Designing an antibody Fv against CysO

The starting design is an antibody Fv modelled against CysO, an archaeal sulfur carrier protein. It sits across the target's strands and glycine-tipped C-terminal tail. This document describes computed structures and binding predictions, not experimental measurements.

Target: MVIVRLATPLRKFSGGKPEIKTEGSTVREVIDNIEAKSPGFADKILDDSDIKQFINIFHNNEDIRFQKGIDTEIKPDDVLSILPAVSGG

Starting design: VH: QVQLQQPGAELVKPGASVKLSCKASGYTSTDAYMHWVKQRPGRGLEWIGRIIVEIGVPAYNEKFKSKATLQVDKPSSTAYMQLSSLTSEDSAVYYCARTEIDEDGGFEYWGQGTTLTVSS VL: QAVVTQESALTTSPGETVTLTCRSSTGIVISDAYVNWVQEKPDHLFTGLIGGTSNRLPGVPARFSGSLIGDKAALTITGGQTEDEAIYFCALGYDQIWVFGGGTKLTVL

This is the structural model for those sequences.
């Protein structure tokens, strides 16, 4: 299970909780699994199947854009953090 | 209510490093950015960078990437900015500002600034 | 590098409406940026006014409003007060970074 931390503006997709657990072996799969449980999540995160410019995703505190992007591989007990790139939106 | 405490002044010698602090209190969540801003007389404001308080991940203005290092200590609710290889060009007032990550976020909370003087 | 441009100075009178503007002169489409407005009063007293382009921050008087007008961001002060004499900065946020404008000195006579 992957721990996914969502910033406040995204917590409507986690029932108001700061963290949720989900399955997935890539960032893409994790997003798809969250979308399946909470429709509308992918529309907040993705633009044409890639991560929106104003969304940051960190895998173990590293920006996934410096890894394999949305195809970044995820191990059990890894942490994803998903938040706006800037505040105020 | 959120308050940000900064030391009023620091005096340091050229070539040294300094670590400026910003202690936050009165917040209800660690879901925030802590920003650092430089102000010199007649030069407006320069955004140095911000750190994501919850996970400690910084982002920097490219101009300051080799000058500043941002850190956060969550247990003490204190953000830090280290400035290295100090010159007279680093003499300025340095502010921390807190942006809460929510729908209404902005640069709502400001410290009173630390006046850094780099002098022989 | 993005450059954020504001009026250098504006003069208004008590009770008048004044609009301060903010634009990028290099490369940022204003509708793709988050815009914040900040007030500086004497002795380095900074107060946040507007977040998220148009969201008035808690405790900010209702006479302050933020908007987009064409390719610019705008701060409108409806019915200006003498205590509104200050320097006003906009900040444009995009791609993890912020760029401040040069600031507008507002004089209220």
């Amino acid at each position: 299970m992957v721990i996914v931390r969502l910033a406040t503006p995204l917590r409507k997709f986690s029932g108001g909780k700061p963290e949720i657990k989900t399955e997935g072996s890539t960032v893409r799969e994790v997003i798809d699994n969250i979308e399946a449980k909470s429709p509308g999540f992918a529309d907040k995160i993705l633009d044409d199947s890639d991560i929106k410019q104003f969304i940051n995703i960190f895998h173990n505190n590293e920006d996934i854009r410096f890894q394999k992007g949305i195809d970044t591989e995820i191990k059990p007990d890894d942490v994803l953090s998903i938040l706006p790139a800037v505040s105020g939106g | 209510q959120v308050q940000l405490q900064q030391p009023g002044a620091e005096l340091v010698k050229p070539g040294a490093s300094v670590k400026l602090s910003c202690k936050a209190s009165g917040y209800t969540s660690t879901d925030a950015y802590m920003h650092w801003v430089k102000q010199r007389p007649g030069r407006g404001l320069e955004w140095i960078g911000r750190i994501i308080v919850e996970i400690g991940v910084p982002a920097y203005n490219e101009k300051f990437k080799s000058k500043a290092t941002l850190q956060v200590d969550k247990p003490s609710s204190t953000a830090y900015m280290q400035l290295s290889s100090l010159t007279s060009e680093d003499s300025a007032v340095y502010y921390c500002a807190r942006t809460e990550i929510d729908e209404d976020g902005g640069f709502e909370y400001w410290g009173q600034g630390t006046t850094l003087t780099v002098s022989s | 590098q993005a450059v954020v441009t504001q009026e250098s100075a504006l003069t208004t009178s008590p009770g008048e409406t004044v609009t301060l503007t903010c634009r990028s002169s290099t490369g940022i489409v204003i509708s793709d940026a988050y815009v914040n407005w900040v007030q500086e009063k004497p002795d380095h007293l900074f107060t946040g006014l507007i977040g998220g382009t148009s969201n008035r921050l808690p405790g900010v008087p209702a006479r302050f409003s933020g908007s987009l007008i064409g390719d610019k961001a705008a701060l409108t002060i409806t019915g200006g007060q003498t205590e509104d004499e200050a320097i006003y900065f906009c900040a444009l946020g995009y791609d993890q970074i912020w760029v401040f404008g040069g600031g507008t000195k507002l004089t209220v006579l």

Numbering is sequential along each chain. Binder residues are marked VH or VL, and unmarked residues are the target's.

VH Asp31 forms a salt bridge with Arg11 and hydrogen bonds with Thr8. VH Ile52, VH Ile55 and VH Val57 gather around Phe58, while VH Ile101 rests on Pro9 and Pro84. VH Tyr33, VH Thr99, VL Tyr34 and VL Trp98 line the tail, and VL Gln96 reaches Asn56 and Asp63. Each mutant is compared with the reference, the best design so far.

What does arginine in place of VL Gln96 do? It brings a predicted gain and becomes the reference. The glutamine hydrogen-bonds to Asn56 and Asp63. The longer arginine keeps the Asn56 bond, adds one to the Gln53 backbone and lies against Arg65 and Ala85. This wider reach seems to outweigh having a positive charge near Arg65.

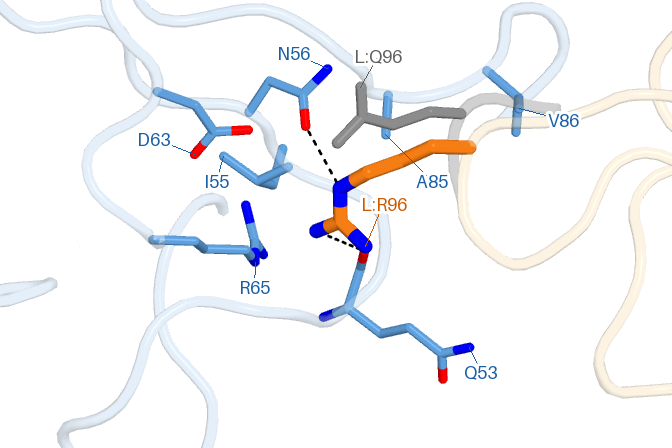
Arginine (orange) in place of VL Gln96 (gray), with target residues including Gln53, Asn56, Asp63 and Arg65 in blue. Each close-up shows one of several predicted models, with close polar atoms joined by dashes; the description keeps to bonds found in a majority of the models.

What about valine in place of VH Thr99, threonine in place of VH Phe107 and glutamine in place of VL Arg96? The prediction is essentially unchanged, so the reference stays. Valine rests on Ser87, which the threonine only grazes, and VH position 107 has no lasting target contact either way. Glutamine holds Asn56 but gives up Gln53, Arg65 and Ala85, although VH Tyr33 picks up Ala85. Opposing effects may be cancelling.

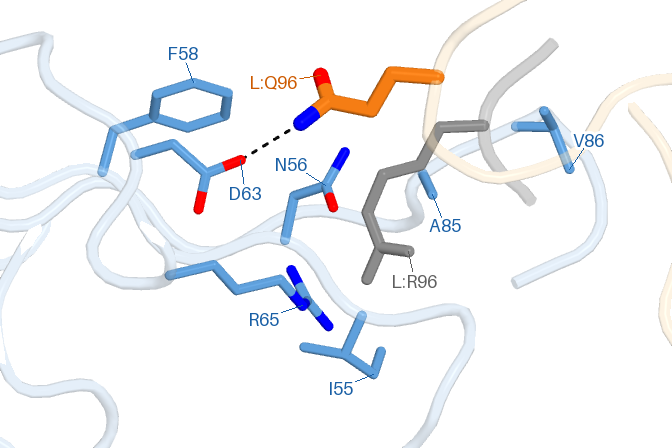
Glutamine in place of VL Arg96, near Asn56, Asp63 and Arg65.

How does a mutant fare with lysine in place of VH Arg50 and aspartate in place of VH Gly105? It shows a predicted loss. Lysine drops the arginine's faint contact with Asn56. Aspartate presses on Val86, where the glycine only skims Ser87 and Gly88. The pose shifts, and VL Arg96 leaves Arg65. A charged side chain may crowd the tail here, but either substitution could be responsible.

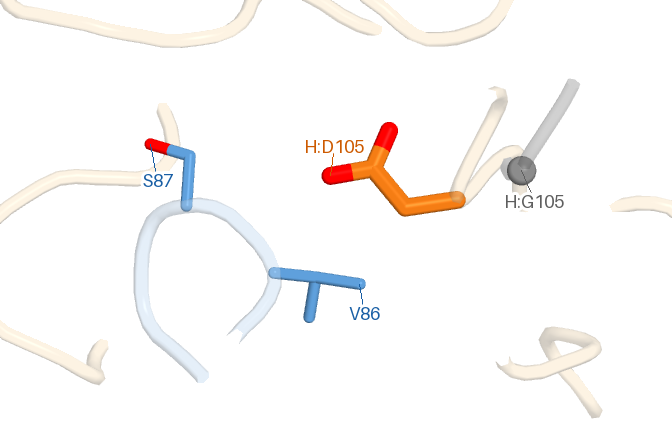
Aspartate in place of VH Gly105 beside Val86 and Ser87, with the old binder laid onto the new pose.

Suppose valine in place of VH Thr99 and threonine in place of VH Phe107 come with VL Arg96 retained? The result is a predicted gain and a new reference. Valine, similar in shape to threonine but nonpolar, again settles against Ser87. VH position 107 stays off the target, and VL Tyr34 loses Gly88. The two substitutions share the credit. Since the same pair makes no headway alongside glutamine, the comparison also supports arginine at VL position 96.

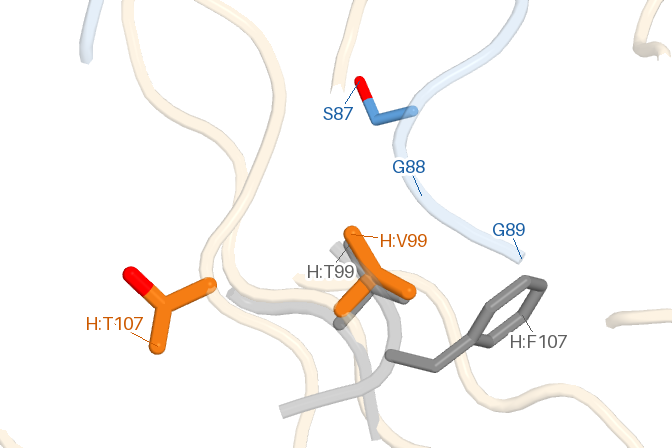
Valine in place of VH Thr99 and threonine in place of VH Phe107, with Ser87, Gly88 and Gly89.

What follows from phenylalanine in place of VH Tyr33, valine in place of VH Arg50 and leucine in place of VH Ile52? A large predicted loss follows, and the mutant cannot be placed reliably. In the reference, the tyrosine hydrogen-bonds to the Pro84 backbone, the arginine brushes Asn56, and the isoleucine covers Phe58 and Leu83. Phenylalanine lacks the hydroxyl for that bond, but the other substitutions may matter too.

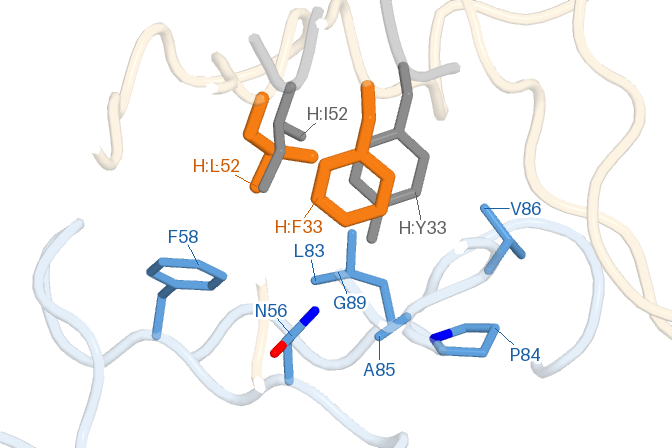
Phenylalanine in place of VH Tyr33 and leucine in place of VH Ile52, near Phe58, Leu83 and Pro84.

And serine in place of VH Tyr33, on its own? This gives a large predicted loss. The Pro84 hydrogen bond and the packing against Ser87 both disappear, with no stable contact replacing them. Serine has a hydroxyl too, but is probably too short to deliver it to the target.

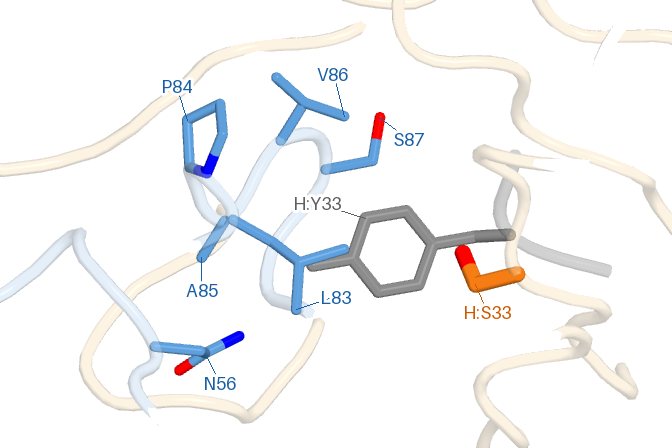
Serine in place of VH Tyr33, near Pro84, Val86 and Ser87.

What happens with lysine in place of VH Tyr33 and phenylalanine in place of VL Arg96? A loss is predicted. Lysine bonds to the backbone of Gly88 and Gly89 instead of Pro84. Phenylalanine lies against Asn56, Arg65 and Gly89, but cannot make the salt bridge to Asp63 that arginine forms in this reference. The new contacts apparently do not repay the old, though the two effects cannot be separated.

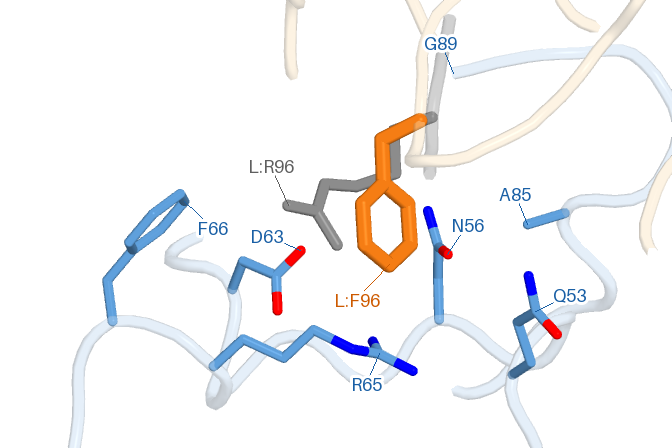
Phenylalanine in place of VL Arg96, among Asn56, Asp63, Arg65 and Gly89.

How does glutamate in place of VH Val99 compare? The predicted loss is large. Glutamate keeps the valine's contact with Ser87, adds a hydrogen bond to it and reaches Val86, so the contacts alone do not explain the result. One likely cost is burying a larger, charged group where compact, uncharged threonine and valine both fit.

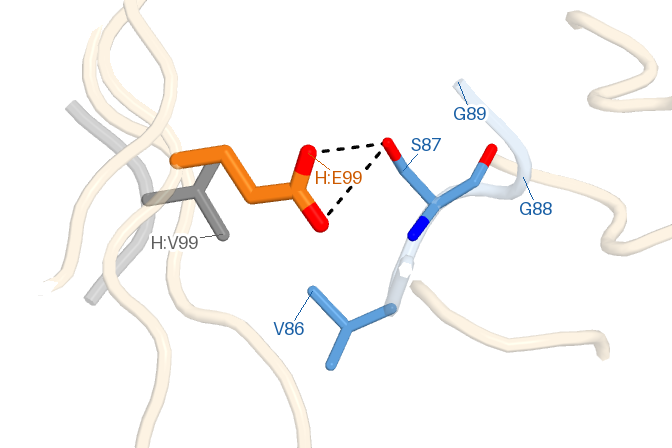
Glutamate in place of VH Val99, beside Val86 and Ser87.

What comes of arginine in place of VH Ile55 with leucine in place of VL Tyr94? The mutant suffers a large predicted loss and has no dependable pose. The isoleucine normally lies on Phe58 and Ser81, whereas the tyrosine has no persistent target contact in this reference. Arginine may suit that largely nonpolar patch poorly, especially with Arg5 nearby, but it is not tested alone.

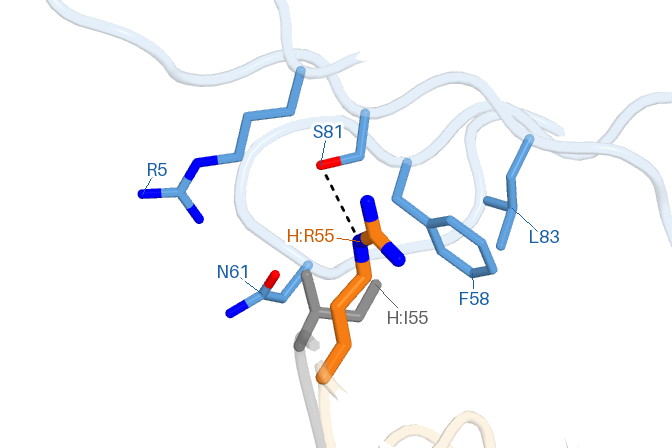
Arginine in place of VH Ile55, near Arg5, Phe58 and Ser81.

Consider threonine in place of VH Tyr33, proline in place of VH Val99 and leucine in place of VH Ile101: what results? There is a large predicted loss, again without a trustworthy pose. The original residues together hold Pro9, Pro84 and Ser87. Threonine, like serine, may be too short, while proline could distort the loop and leucine alter its fit.

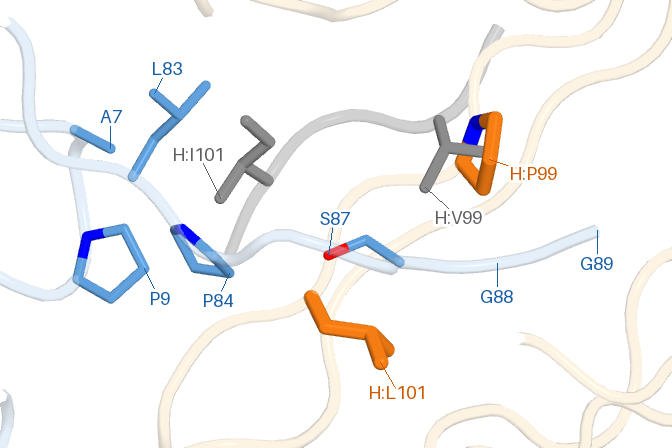
Leucine in place of VH Ile101 and proline in place of VH Val99 near Pro9, Pro84 and Ser87, with the mutant laid onto the earlier design's pose.

What is the effect of aspartate in place of VH Glu108 and glutamine in place of VL Asn36? Predicted binding stays level, and the reference is kept. Neither acidic residue holds the target. Glutamine rests on Ser87 and hydrogen-bonds to it, where asparagine hardly reaches. VH His35 also bonds to the Ser87 backbone, and VH Ile101 picks up Leu83. Why these additions bring no benefit is unclear.

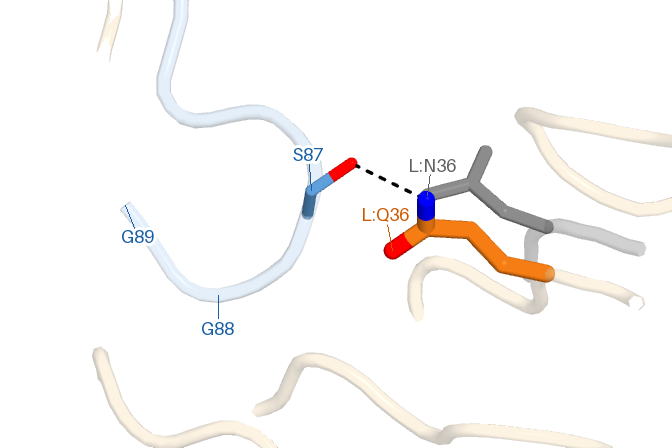
Glutamine in place of VL Asn36, near Ser87, Gly88 and Gly89.

How about threonine in place of VH Val57 and valine in place of VL Gly93? This pair earns a predicted gain and becomes the reference. Threonine preserves the packing on Phe58 and turns a simple contact with Asn61 into a backbone hydrogen bond, while VH Ile55 also reaches Asn61. The new VL valine only skims Phe54 and Gly89. Threonine's methyl and hydroxyl plausibly suit this border between nonpolar and polar surface, though its contribution is not isolated.

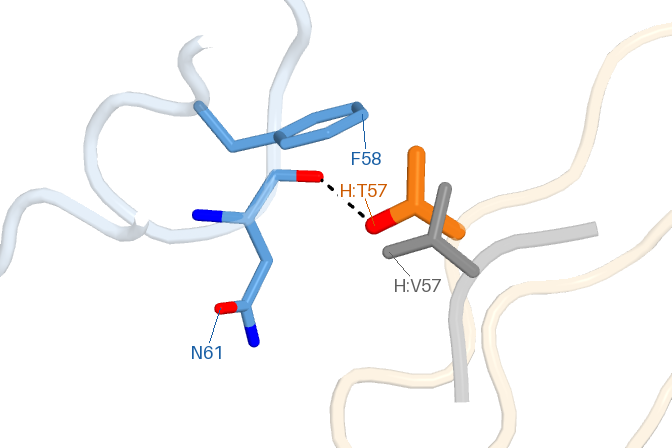
Threonine in place of VH Val57, beside Phe58 and Asn61.

What do valine in place of VH Ile52, glutamate in place of VL Gly52 and alanine in place of VL Val93 do together? They yield a predicted gain and are carried forward. The smaller VH valine still covers Phe58. Glutamate lies against Ser87 and bonds to its backbone, whereas glycine just brushes Val86. Alanine exchanges glancing contacts for packing on Gly88. VH Tyr33 adds Ala85 and Gly89, and VL Tyr34 adds Ser87, suggesting that the substitutions jointly seat the tail more snugly.

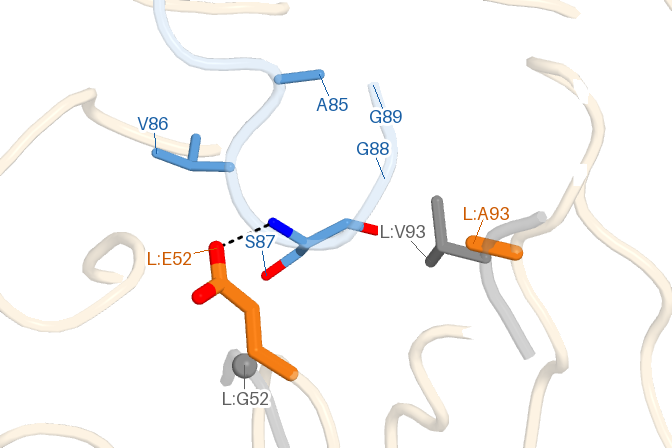
Alanine in place of VL Val93 and glutamate in place of VL Gly52, along the tail from Ala85 to Gly89.

Where do proline in place of VH Ile101, tryptophan in place of VL Asn36 and aspartate in place of VL Tyr94 lead? They lead to a large predicted loss. Proline keeps Pro9 and Pro84 but loses Leu83 and Val86. Tryptophan still bonds to Ser87, though no longer to its backbone, and aspartate abandons the tyrosine's contact with Gln53. VL Glu52 also loses its bond to Ser87, and VL Asp32 and VL Asp95 lose theirs to Gln53. The damage is too widespread to assign to one substitution.

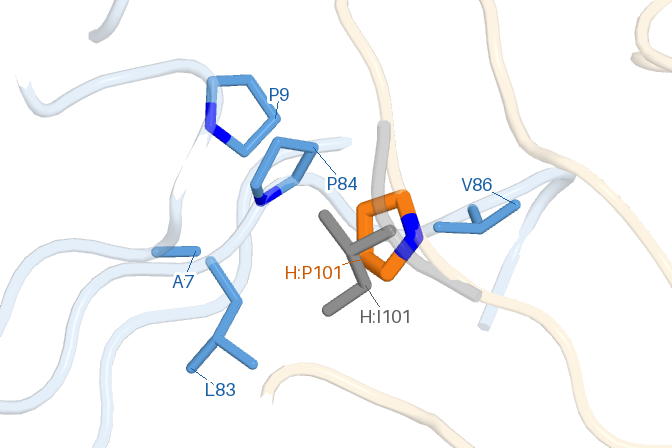
Proline in place of VH Ile101, among Pro9, Leu83, Pro84 and Val86.

What does serine in place of VH Gly56 change? The prediction hardly moves, and the reference stands. Neither residue makes lasting contact with the target, so the added hydroxyl probably has nothing there to bond to.

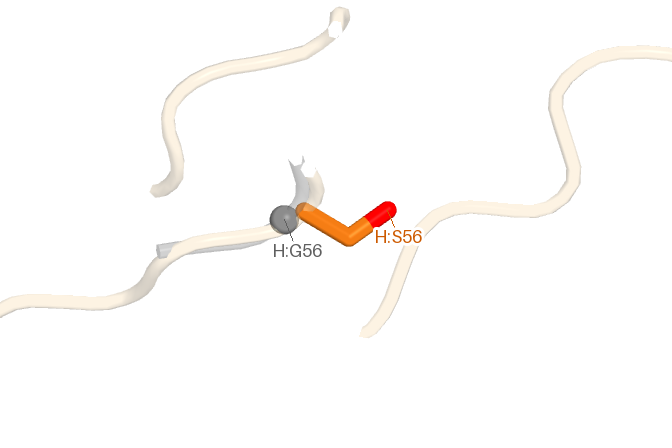
Serine in place of VH Gly56, with no target residue close enough to be drawn.

The best design overall carries VH Val52, VH Thr57, VH Val99, VH Thr107, VL Glu52, VL Ala93 and VL Arg96. It shows a large predicted gain over the start, with a confidently modelled interface.

Final design: VH: QVQLQQPGAELVKPGASVKLSCKASGYTSTDAYMHWVKQRPGRGLEWIGRIVVEIGTPAYNEKFKSKATLQVDKPSSTAYMQLSSLTSEDSAVYYCARVEIDEDGGTEYWGQGTTLTVSS VL: QAVVTQESALTTSPGETVTLTCRSSTGIVISDAYVNWVQEKPDHLFTGLIGETSNRLPGVPARFSGSLIGDKAALTITGGQTEDEAIYFCALAYDRIWVFGGGTKLTVL

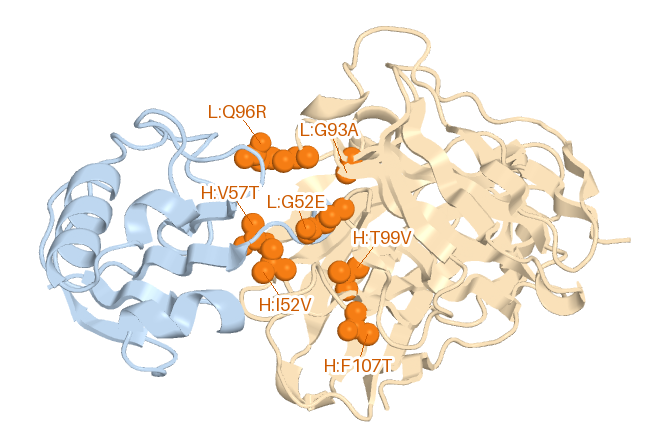
The final complex, with the target pale blue, the binder pale orange and side chains that differ from the start as orange spheres.

The predictions favor a binder that closely surrounds the CysO tail. They call for tyrosine at VH position 33 to reach the Pro84 backbone, and for compact, uncharged side chains at VH position 99 and VL position 93. Hydrogen bonds to the Ser87 backbone come from VL Asn36, VL Glu52 and VL Trp98.

Beyond the tail, the favored design puts branched nonpolar residues on Phe58 (VH Val52 and VH Ile55) and on Pro9, Leu83 and Pro84 (VH Ile101), with VH Thr57 bonding to Asn61. Charges pair VL Arg96 with Asp63 and, although never varied, VH Asp31 with Arg11 and VH Glu54 with Arg5.

The clearest things to avoid are serine at VH position 33 and glutamate at VH position 99. Arginine at VH position 55, aspartate at VH position 105 and proline in the VH loop over the tail are also suspect, though seen only in combinations. Extra contacts alone do not ensure a predicted gain.